The target was a glycosyltransferase family 4 protein from Alphaproteobacteria.

Target sequence: MRCLFLAPLKSPDHPTPSGERTMARLFVKLLENIGYQVELASHLRSFVPDPDTADWHALREDAAAEIERLLAGATDRPAACVFTYHVYYKAPDLIGPALAARLGVPYVIAEPSRAPKRAVGRFAEGHALAEHAIDAARLLLTPTAADREMLDRLKPPGQLVADLKPFINLREWPDAPRRRVSAMGAPVRSVRPVRLVSVAMMRDGDKLASYRQLAAALEMLRVEDWTLDIVGDGPARGAVEAAFAPLGERVTFHGALTDRAALGACLSGSDIFVWPGVNEAFGVVYLEAQARGLACVAGAYGGISDTMQVGRTGLLTPTGDVPAFAEAVRGLIIDTRKRQLMGADAARFIAEERDLPVAAATLLRAFAEAGIALPETDH

Starting minibinder sequence: MTRREADIELMGALVDWYVEYGYGNPEKKELFEDIMQEFEDYFGIEYEEVVDYLDKKYGVDSFDEE

Predicted starting complex, target first:
Amino acid sequence: MRCLFLAPLKSPDHPTPSGERTMARLFVKLLENIGYQVELASHLRSFVPDPDTADWHALREDAAAEIERLLAGATDRPAACVFTYHVYYKAPDLIGPALAARLGVPYVIAEPSRAPKRAVGRFAEGHALAEHAIDAARLLLTPTAADREMLDRLKPPGQLVADLKPFINLREWPDAPRRRVSAMGAPVRSVRPVRLVSVAMMRDGDKLASYRQLAAALEMLRVEDWTLDIVGDGPARGAVEAAFAPLGERVTFHGALTDRAALGACLSGSDIFVWPGVNEAFGVVYLEAQARGLACVAGAYGGISDTMQVGRTGLLTPTGDVPAFAEAVRGLIIDTRKRQLMGADAARFIAEERDLPVAAATLLRAFAEAGIALPETDH
Amino acid sequence: MTRREADIELMGALVDWYVEYGYGNPEKKELFEDIMQEFEDYFGIEYEEVVDYLDKKYGVDSFDEE
């Protein structure tokens, strides 16, 4: 049984790595895990970051051509649904609603955002197109409590809204190697210096703002015994290096680690994951760090709180509050027991609640409730 | 707080009102648009500047992908 997959913002086979592509790939794997044959229905990208340069008429014509191509394709395998990952005012789904209607199958969206502030102003057309797609869906799967509120408030009659919190596929990561906490409960010697780690692209805007907040926070912690490993690269590498230069040899730049084994080893060799996360939707990196037994410190941006159990697996600080961020990091540096317990809870949380098999069980329940045709189970 | 920041905060409060009480209501949308246009003209501050300010302030709904 087929699932027709769409990703209007960025295709799972797009050449440029990003958190968006990672999540699109995770949803493909999720749908495959429950037994669908997932087909990327179209490569049409409707991402419009600047509406002044947009040709919405041309995009609609391209979408119409894609729909007709897909309908003309002969197959003896039925489609269960049209499944779109991520719909909002900069990337409306111009294919999914009409395609699903023409095929007579349910339309499903994972990570829809209604963004009411964009109903007026220069993004209003993209917003209206996104609202049309969201209103047409039989099932919405939302990763964050913040986005959920508006979806519930404005849902059309008969639409289902279900939580599908951010998740990771642990099977794709190497086995969890050595931990800095004994698995048998034996005393673990205090490891000094405490190893901080950050993993993010180096782009202007929000990523650079996060790096600058982190650097400023660590400037306040010079008396504490820590090192920082920075994993990432990008066009803003020079500005990031400049921001961390006053901290000297405490900071090591690794560049991008695209190999999961290398990234996993770096995370497993660290003690605390530190990333302010300015304007992050939720940040897959917080799941990846917790899976490796790292407590996280972040700002309370967006849906970051949906990636962790605040107070148990990680700490959130007020947005933009550099001194509060520094104090949260300091608290984990100086309290080895708290840090180690929080890291152990983080690994357990991911394995028990945020691994792909748990997300698959949630998706199956939501699909059954929405009356979406399920694949036959072989066992 | 600068005068411009105070004017943006006032306009932002109207945006917050619309999101909470007006979204989905055509009559309230028309009222919101009329008042916001008057504020834009009087203060010299464009609507998108106010929304971008609020998004940056609260850390939500500001996604840029390459």
């Amino acid at each position: 049984m087929r699932c027709l997959f769409l990703a209007p913002l960025k295709s799972p086979d797009h050449p440029t790595p990003s958190g968006e592509r990672t999540m699109a790939r995770l949803f493909v794997k999720l749908l495959e895990n429950i037994g669908y044959q997932v087909e990327l229905a179209s490569h049409l990208r409707s991402f419009v970051p600047d509406p002044d340069t947009a040709d919405w008429h041309a995009l609609r014509e391209d979408a119409a051509a894609e729909i007709e191509r897909l309908l003309a394709g002969a197959t003896d395998r039925p489609a269960a649904c049209v499944f779109t990952y991520h719909v909002y005012y900069k990337a409306p789904d111009l294919i999914g609603p009409a395609l699903a209607a023409r095929l007579g199958v349910p339309y499903v969206i994972a990570e829809p955002s209604r963004a009411p502030k964009r109903a007026v102003g220069r993004f209003a057309e993209g917003h209206a197109l996104a609202e049309h797609a969201i209103d047409a869906a039989r099932l919405l799967l939302t990763p964050t409590a913040a986005d959920r509120e508006m979806l519930d408030r404005l849902k059309p009659p008969g639409q289902l809204v279900a939580d599908l919190k951010p998740f990771i596929n642990l099977r794709e990561w190497p086995d969890a190697p050595r931990r800095r906490v004994s698995a048998m409960g034996a005393p673990v010697r205090s490891v000094r210096p405490v190893r901080l780690v950050s993993v993010a692209m180096m782009r202007d805007g929000d990523k650079l703002a996060s790096y600058r907040q982190l650097a400023a926070a660590l400037e306040m912690l010079r008396v504490e015994d820590w090192t920082l490993d920075i994993v990432g690269d990008g066009p803003a590498r020079g500005a990031v290096e400049a921001a961390f230069a006053p901290l000297g040899e405490r900071v090591t730049f690794h560049g991008a680690l695209t190999d999961r084994a290398a990234l996993g080893a770096c995370l497993s060799g660290s003690d605390i994951f530190v990333w302010p996360g300015v304007n992050e939707a939720f940040g897959v990196v917080y799941l990846e760090a917790q899976a490796r037994g790292l407590a996280c410190v972040a700002g309370a941006y967006g849906g970051i709180s949906d990636t962790m159990q605040v107070g148990r697996t990680g700490l959130l600080t007020p947005t933009g509050d550099v001194p509060a961020f520094a104090e949260a990091v300091r608290g984990l540096i100086i309290d080895t027991r708290k840090r180690q317990l929080m890291g152990a809870d983080a690994a357990r949380f991911i394995a028990e609640e945020r691994d792909l098999p748990v997300a698959a069980a949630t998706l199956l329940r939501a699909f059954a409730e929405a009356g979406i045709a399920l694949p036959e189970t072989d066992h | 707080m600068t005068r411009r920041e105070a004017d943006i905060e006032l306009m932002g409060a109207l945006v917050d009102w619309y999101v909470e009480y007006g979204y989905g209501n055509p009559e309230k949308k028309e009222l919101f648009e009329d008042i916001m246009q008057e504020f834009e003209d009087y203060f010299g501050i464009e609507y998108e500047e106010v929304v971008d300010y609020l998004d940056k302030k609260y850390g939500v709904d500001s996604f840029d992908e390459e």

All structures and binding effects described here were computed, not measured.

## Candidate 1

Mutating the binder's tyrosine 23 to arginine, glutamate 33 to alanine and aspartate 64 to glutamine was likely detrimental to binding, as modelled against the starting design, which remained the parent. No reliable pose emerged. Tyr23 had rested against target Pro116, Ala119, His127 and Leu154, a largely nonpolar patch that may suit a charged arginine poorly.

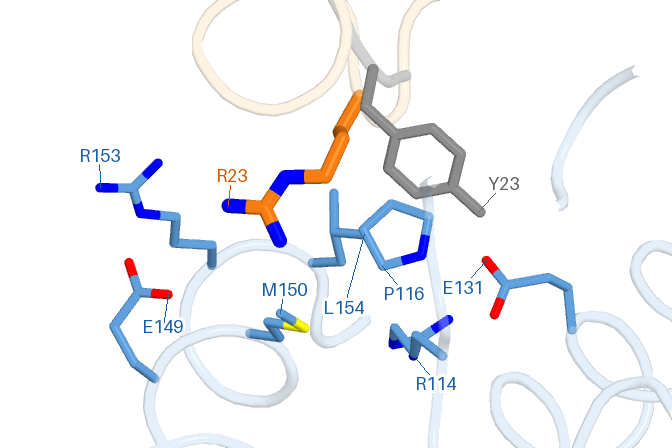
Tyrosine 23 to arginine near target Pro116, Met150 and Leu154, with the old side chain gray, the new one orange and target residues blue. In every panel, a dashed line is a polar contact in that particular model; the text follows the consensus of the predictions, so the two can differ.

## Candidate 2

Tyrosine 23 to phenylalanine with glycine 59 to tyrosine made no real difference to predicted binding, so the parent stayed. Phe23 gave up hydrogen bonds to target His127 and Glu131 but added packing against Arg114 and Met150. Tyr59 traded a backbone hydrogen bond with target Gly302 for contact with Val278, Asn279 and Tyr301. Gains and losses may have cancelled.

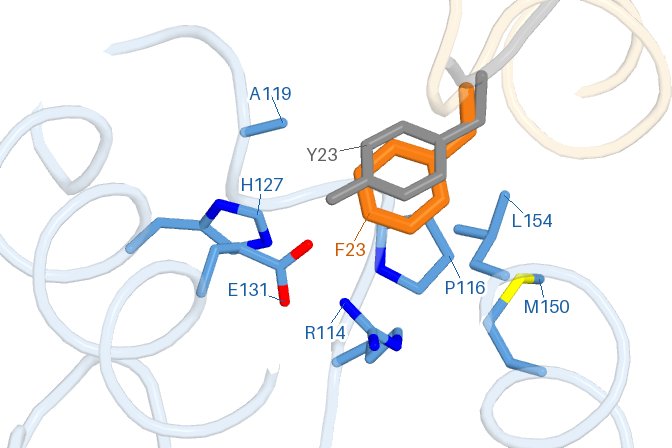
Tyrosine 23 to phenylalanine among target Arg114, His127, Glu131 and Met150.

## Candidate 3

With tyrosine 23 to phenylalanine and glutamate 66 to asparagine, the variant was predicted to bind tighter and became the parent. Phe23 packed as in candidate 2, while Asn66 lost a backbone hydrogen bond to target Arg45 and only grazed the surface. New hydrogen bonds joined binder Lys29, Gly59 and Asp61 to target Ala119, Lys117 and Ser113, respectively. Neither mutation was tested alone.

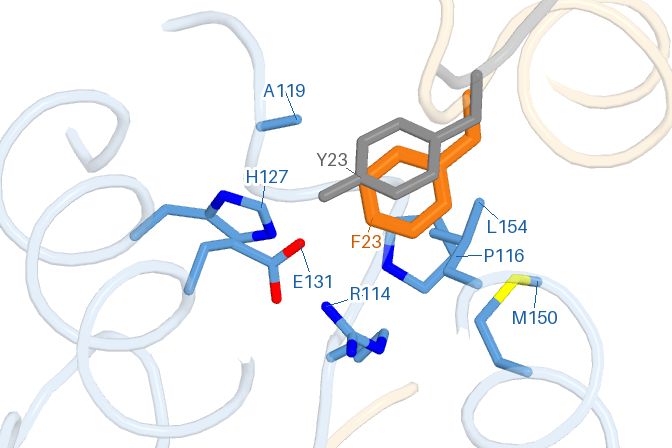
Tyrosine 23 to phenylalanine beside target Pro116, Ala119 and Leu154.

## Candidate 4

Aspartate 61 to threonine with aspartate 64 to tryptophan was expected to harm binding and was dropped. In the binder's tail, Asp61 had formed a salt bridge with target Lys117, and Asp64 had bonded to Tyr88 and Lys90. Thr61 made little contact, and Trp64 lay against target His86, Ala281 and Phe282. That packing apparently could not replace two charge pairs.

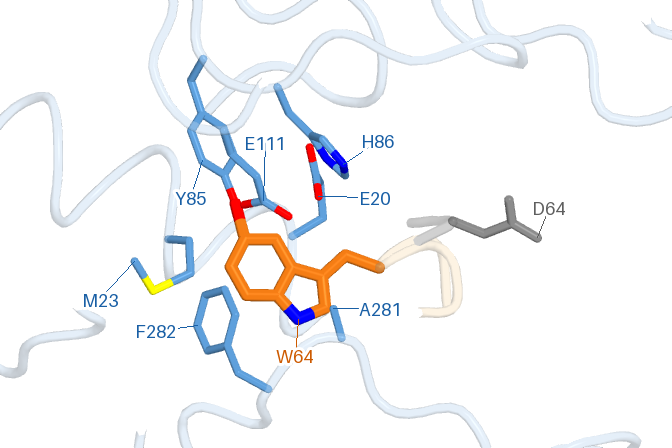
Aspartate 64 to tryptophan near target His86, Ala281 and Phe282, with the old binder laid onto the new pose.

## Candidate 5

Glutamate 20 to tyrosine with aspartate 64 to phenylalanine was a large loss for predicted binding. The pair was discarded, and no dependable pose was found. Neither aromatic ring could reproduce the parent's salt bridges, from binder Glu20 to target Arg153 and from binder Asp64 to target Lys90.

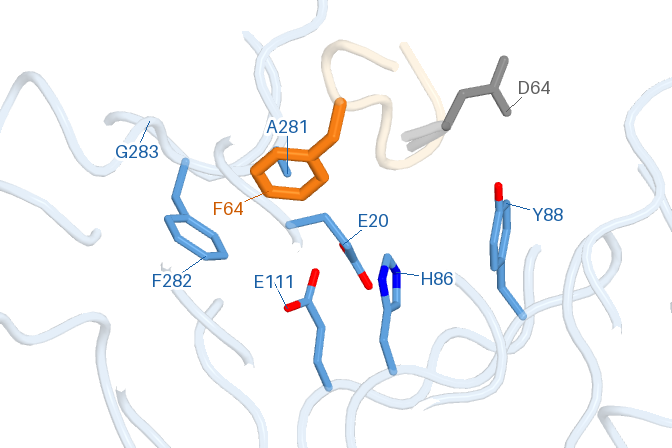
Aspartate 64 to phenylalanine near target His86, Tyr88 and Phe282, with the variant laid onto the parent's pose.

## Candidate 6

Carrying tyrosine 47 to leucine, glutamate 48 to histidine and phenylalanine 63 to arginine, the variant was predicted to bind far more weakly, and the parent stood. Its placement was uncertain. Leucine lacks the hydroxyl with which Tyr47 could bond to the backbone of target Lys117, and histidine lacks the charge that paired Glu48 with target Arg118. Phe63 had packed around target Ala281.

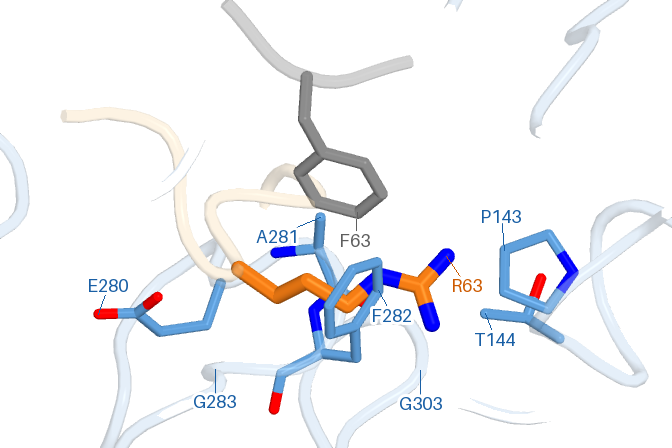
Phenylalanine 63 to arginine near target Glu280, Ala281 and Phe282, with the variant laid onto the parent's pose.

## Candidate 7

Glutamate 33 to valine with phenylalanine 63 to aspartate was predicted to be detrimental and was not kept. Val33 still touched target Val120, although binder Lys29 lost its contacts there. Asp63 hydrogen-bonded to target Tyr88 but abandoned the packing on Asn279, Glu280, Ala281 and Gly302, a patch that may prefer a nonpolar side chain.

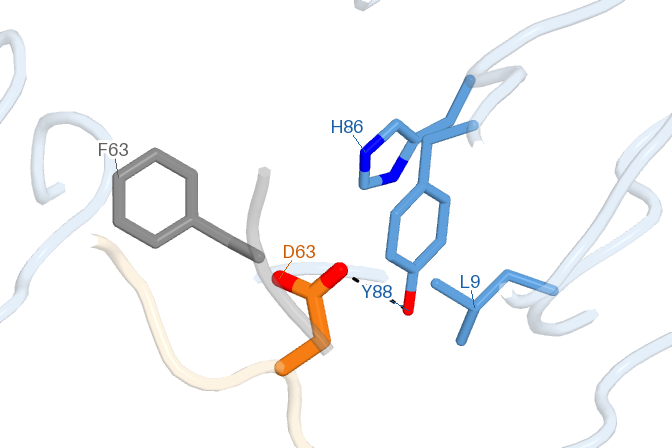
Phenylalanine 63 to aspartate near target His86 and Tyr88, with the old binder laid onto the new pose.

## Candidate 8

Lysine 57 to arginine with aspartate 64 to glutamate came out as a loss for modelled binding, leaving the parent in place. Arg57 gained a backbone hydrogen bond to target Thr319. Glu64 kept the salt bridge with target Lys90 but lost the bond to Tyr88, suggesting that length matters here as well as charge. Binder Gly59 and Asp61 also lost hydrogen bonds to target Lys117.

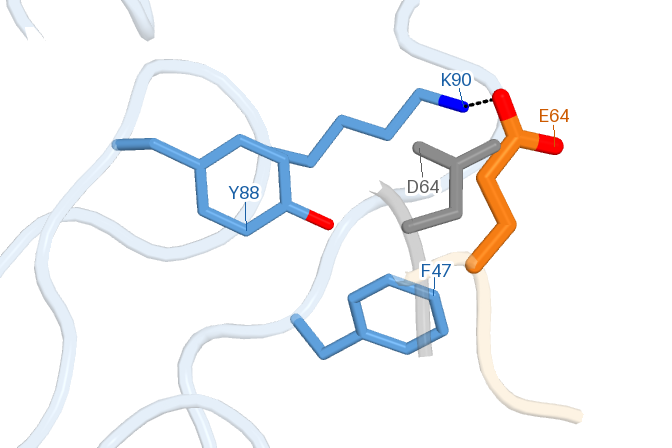
Aspartate 64 to glutamate beside target Tyr88 and Lys90.

## Candidate 9

The variant with glutamate 48 to aspartate and phenylalanine 63 to methionine was expected to bind tighter, and both mutations were carried forward. Asp48, in the third helix, kept its bonds to target Arg118 and Arg122 and added packing on Gly121. Met63 touched only target Ala281, and binder Glu20 and Glu65 lost salt bridges, so the contacts did not readily explain the gain.

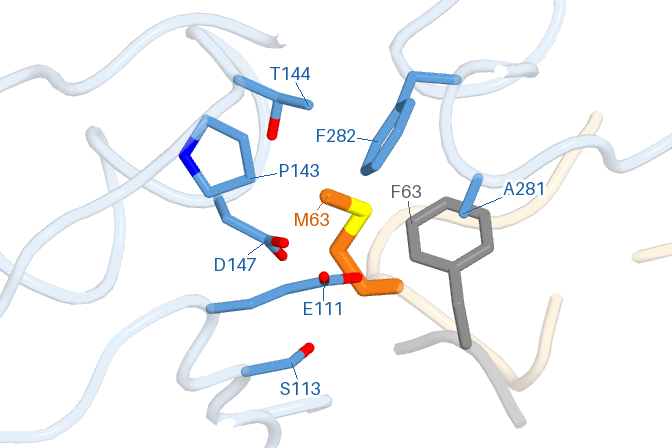
Phenylalanine 63 to methionine near target Ala281 and Phe282, with the old binder laid onto the new pose.

## Candidate 10

Valine 19 to tyrosine with valine 60 to glutamine was modelled as highly detrimental and was set aside. Tyr19 added a hydrogen bond to the backbone of target Pro116, but the binder shifted and its Phe23 left target Arg114 and Ala119. Gln60 lost the packing on target Asn279. The bulkier ring at 19 may have displaced the first helix.

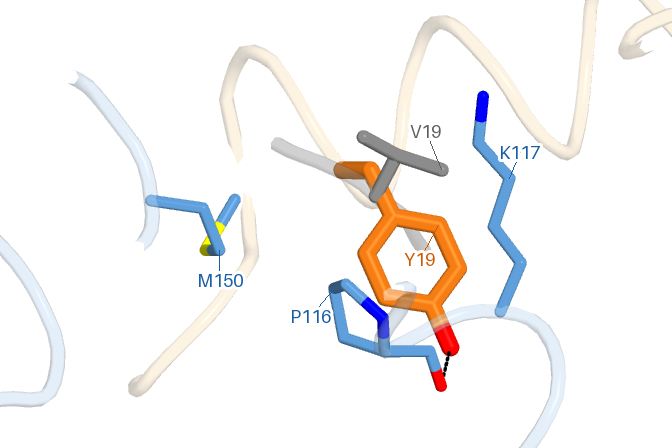
Valine 19 to tyrosine beside target Pro116, Lys117 and Met150.

## Candidate 11

Phenylalanine 23 to histidine with tyrosine 47 to leucine was a heavy loss in the prediction, and neither was kept. The binder had no trustworthy pose. Histidine is smaller and more polar than the ring that had packed on target Met150 and Leu154, and leucine again removed the tyrosine beside target Val120 and Gly121.

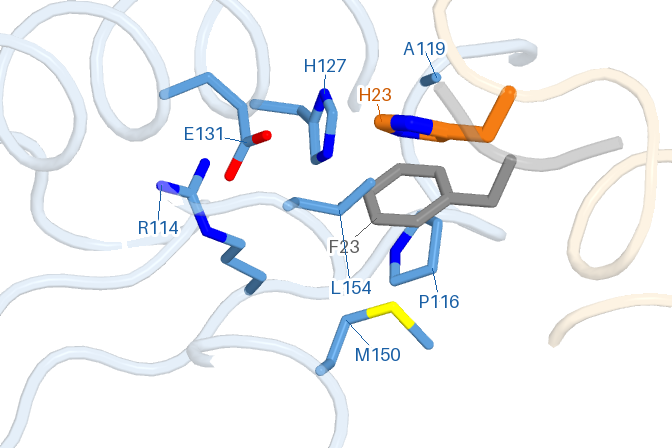
Phenylalanine 23 to histidine among target Pro116, His127, Met150 and Leu154.

## Candidate 12

With valine 15 to glutamate and tyrosine 47 to glutamate, predicted binding was much weaker than the parent's, and the variant was dropped without a credible pose. Both original residues had contacted target Lys117. Acids might seem to suit a lysine, but its hydrocarbon stem and the nearby Val120 probably called for nonpolar packing.

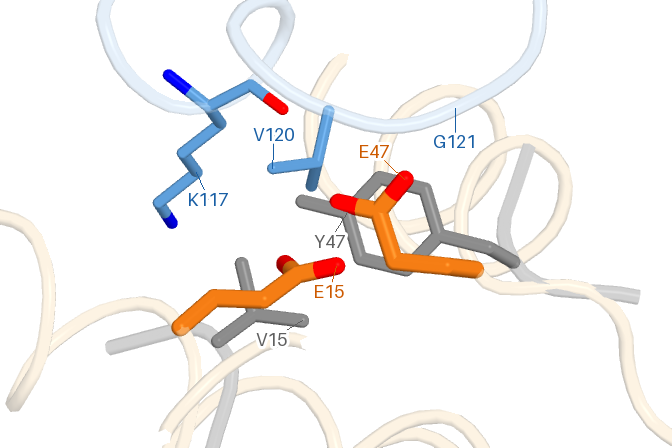
Tyrosine 47 to glutamate and valine 15 to glutamate around target Lys117, Val120 and Gly121.

## Candidate 13

Glutamate 33 to tyrosine, valine 51 to tyrosine and asparagine 66 to valine were together predicted to be very detrimental, and the parent stayed. The complex could not be placed with confidence. Val51 had packed on target Lys117 and Arg118, and Glu33 on Val120, where rings may have caused crowding. Asn66 had only brushed target Arg203.

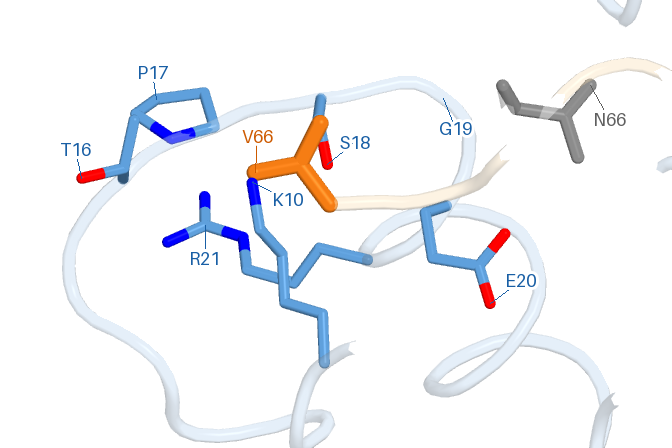
Asparagine 66 to valine near target Ser18, Gly19 and Glu20, with the variant laid onto the parent's pose.

## Candidate 14

Aspartate 55 to glutamate with glycine 59 to proline was a computed loss for binding and was not adopted. Asp55 had bridged both target Lys117 and Arg118 and made a backbone bond to Asn279, whereas Glu55 held only Arg118. Pro59 packed on target Tyr301, but its rigidity may have disturbed the tail, where binder Asp64 lost its salt bridge to target Lys90.

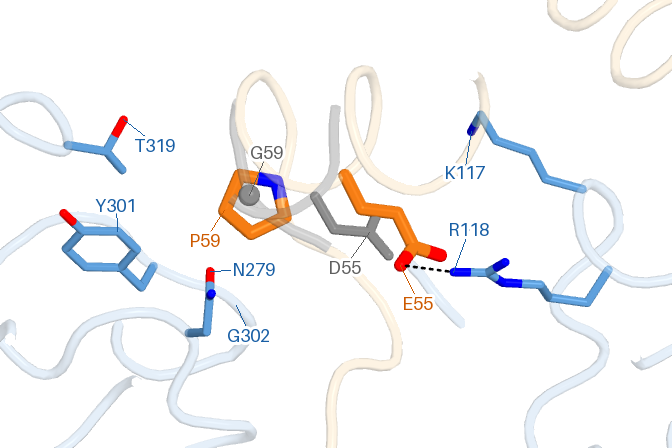
Aspartate 55 to glutamate and glycine 59 to proline near target Lys117, Arg118 and Tyr301.

## Candidate 15

The variant with glutamate 20 to lysine, glutamate 30 to lysine and valine 60 to lysine was predicted to bind tighter and became the parent. Lys60 kept the packing on target Asn279, added a backbone bond to it and formed a salt bridge with Asp206. Lys20 retained the backbone bond to target Arg153, and position 30 made no lasting contact. Lys60 was a plausible contributor, though not isolated.

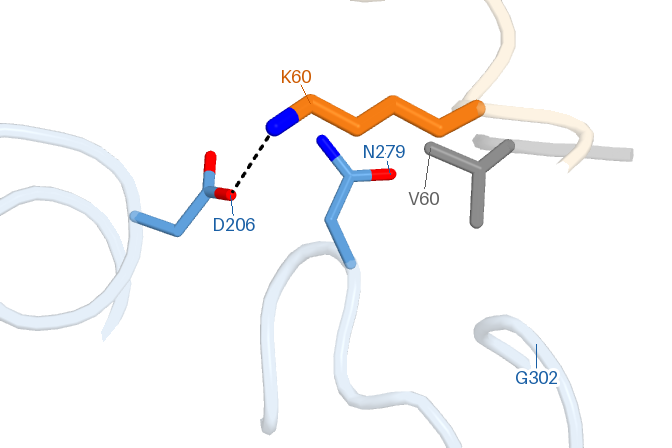
Valine 60 to lysine beside target Asp206 and Asn279.

## Candidate 16

Alanine 6 to lysine, lysine 60 to proline and methionine 63 to phenylalanine were jointly predicted to benefit binding and were kept. Pro60 still packed on target Asn279, so the lost salt bridge to Asp206 appeared dispensable. Proline may have stiffened the tail. Phe63 retained methionine's packing and added a backbone bond to target His86, while position 6 remained without steady contact.

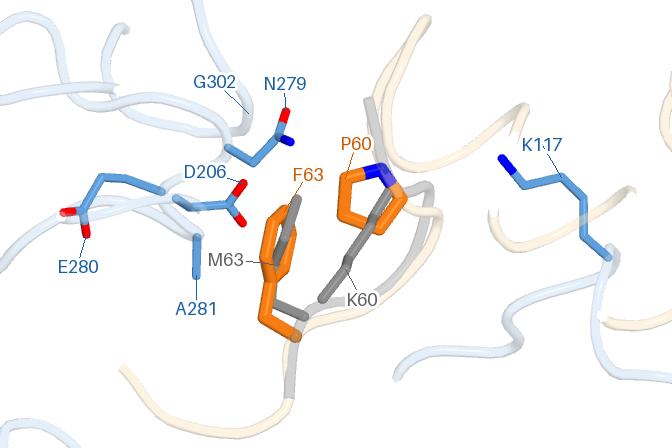
Methionine 63 to phenylalanine and lysine 60 to proline near target Asp206, Asn279 and Ala281.

## What the predictions favored

Candidate 16 was the best design, with a confidently modelled interface and far better predicted binding than the start. It carried Lys6, Lys20, Phe23, Lys30, Asp48, Pro60 and Asn66.

Final sequence: MTRREKDIELMGALVDWYVKYGFGNPEKKKLFEDIMQEFEDYFGIEYDEVVDYLDKKYGPDSFDEN

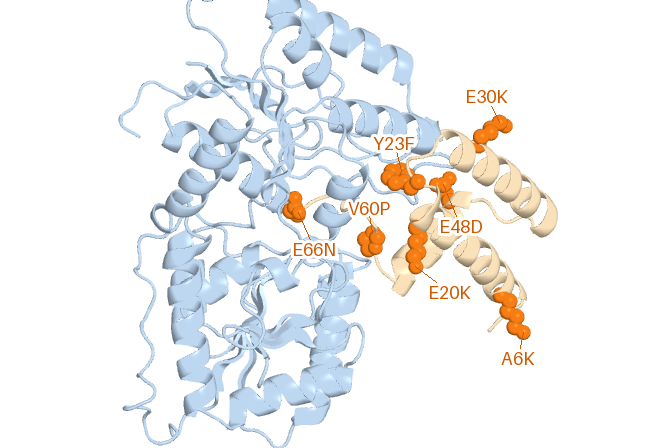
The final complex, with the target pale blue, the binder pale orange and side chains that differ from the start as orange spheres.

Because mutations came in groups, each preference was an inference. The predictions favored surrounding the target loop from Pro116 to Arg122 with compact valines at binder positions 15, 19 and 51, tyrosine at 47, and aspartates at 48, 52 and 55 facing target Arg118. Position 23 suited phenylalanine or tyrosine against target His127 and Leu154.

In the binder's tail, they favored proline or lysine at 60 against target Asn279, aspartate at 61 near target Lys117, phenylalanine or methionine at 63 on target Ala281, and aspartate at 64 for target Tyr88 and Lys90. They argued against bulky rings at 19 or 51, charged residues at 63, arginine or histidine at 23, and replacing Tyr47, Asp55 or Asp64, even when an acid was merely lengthened.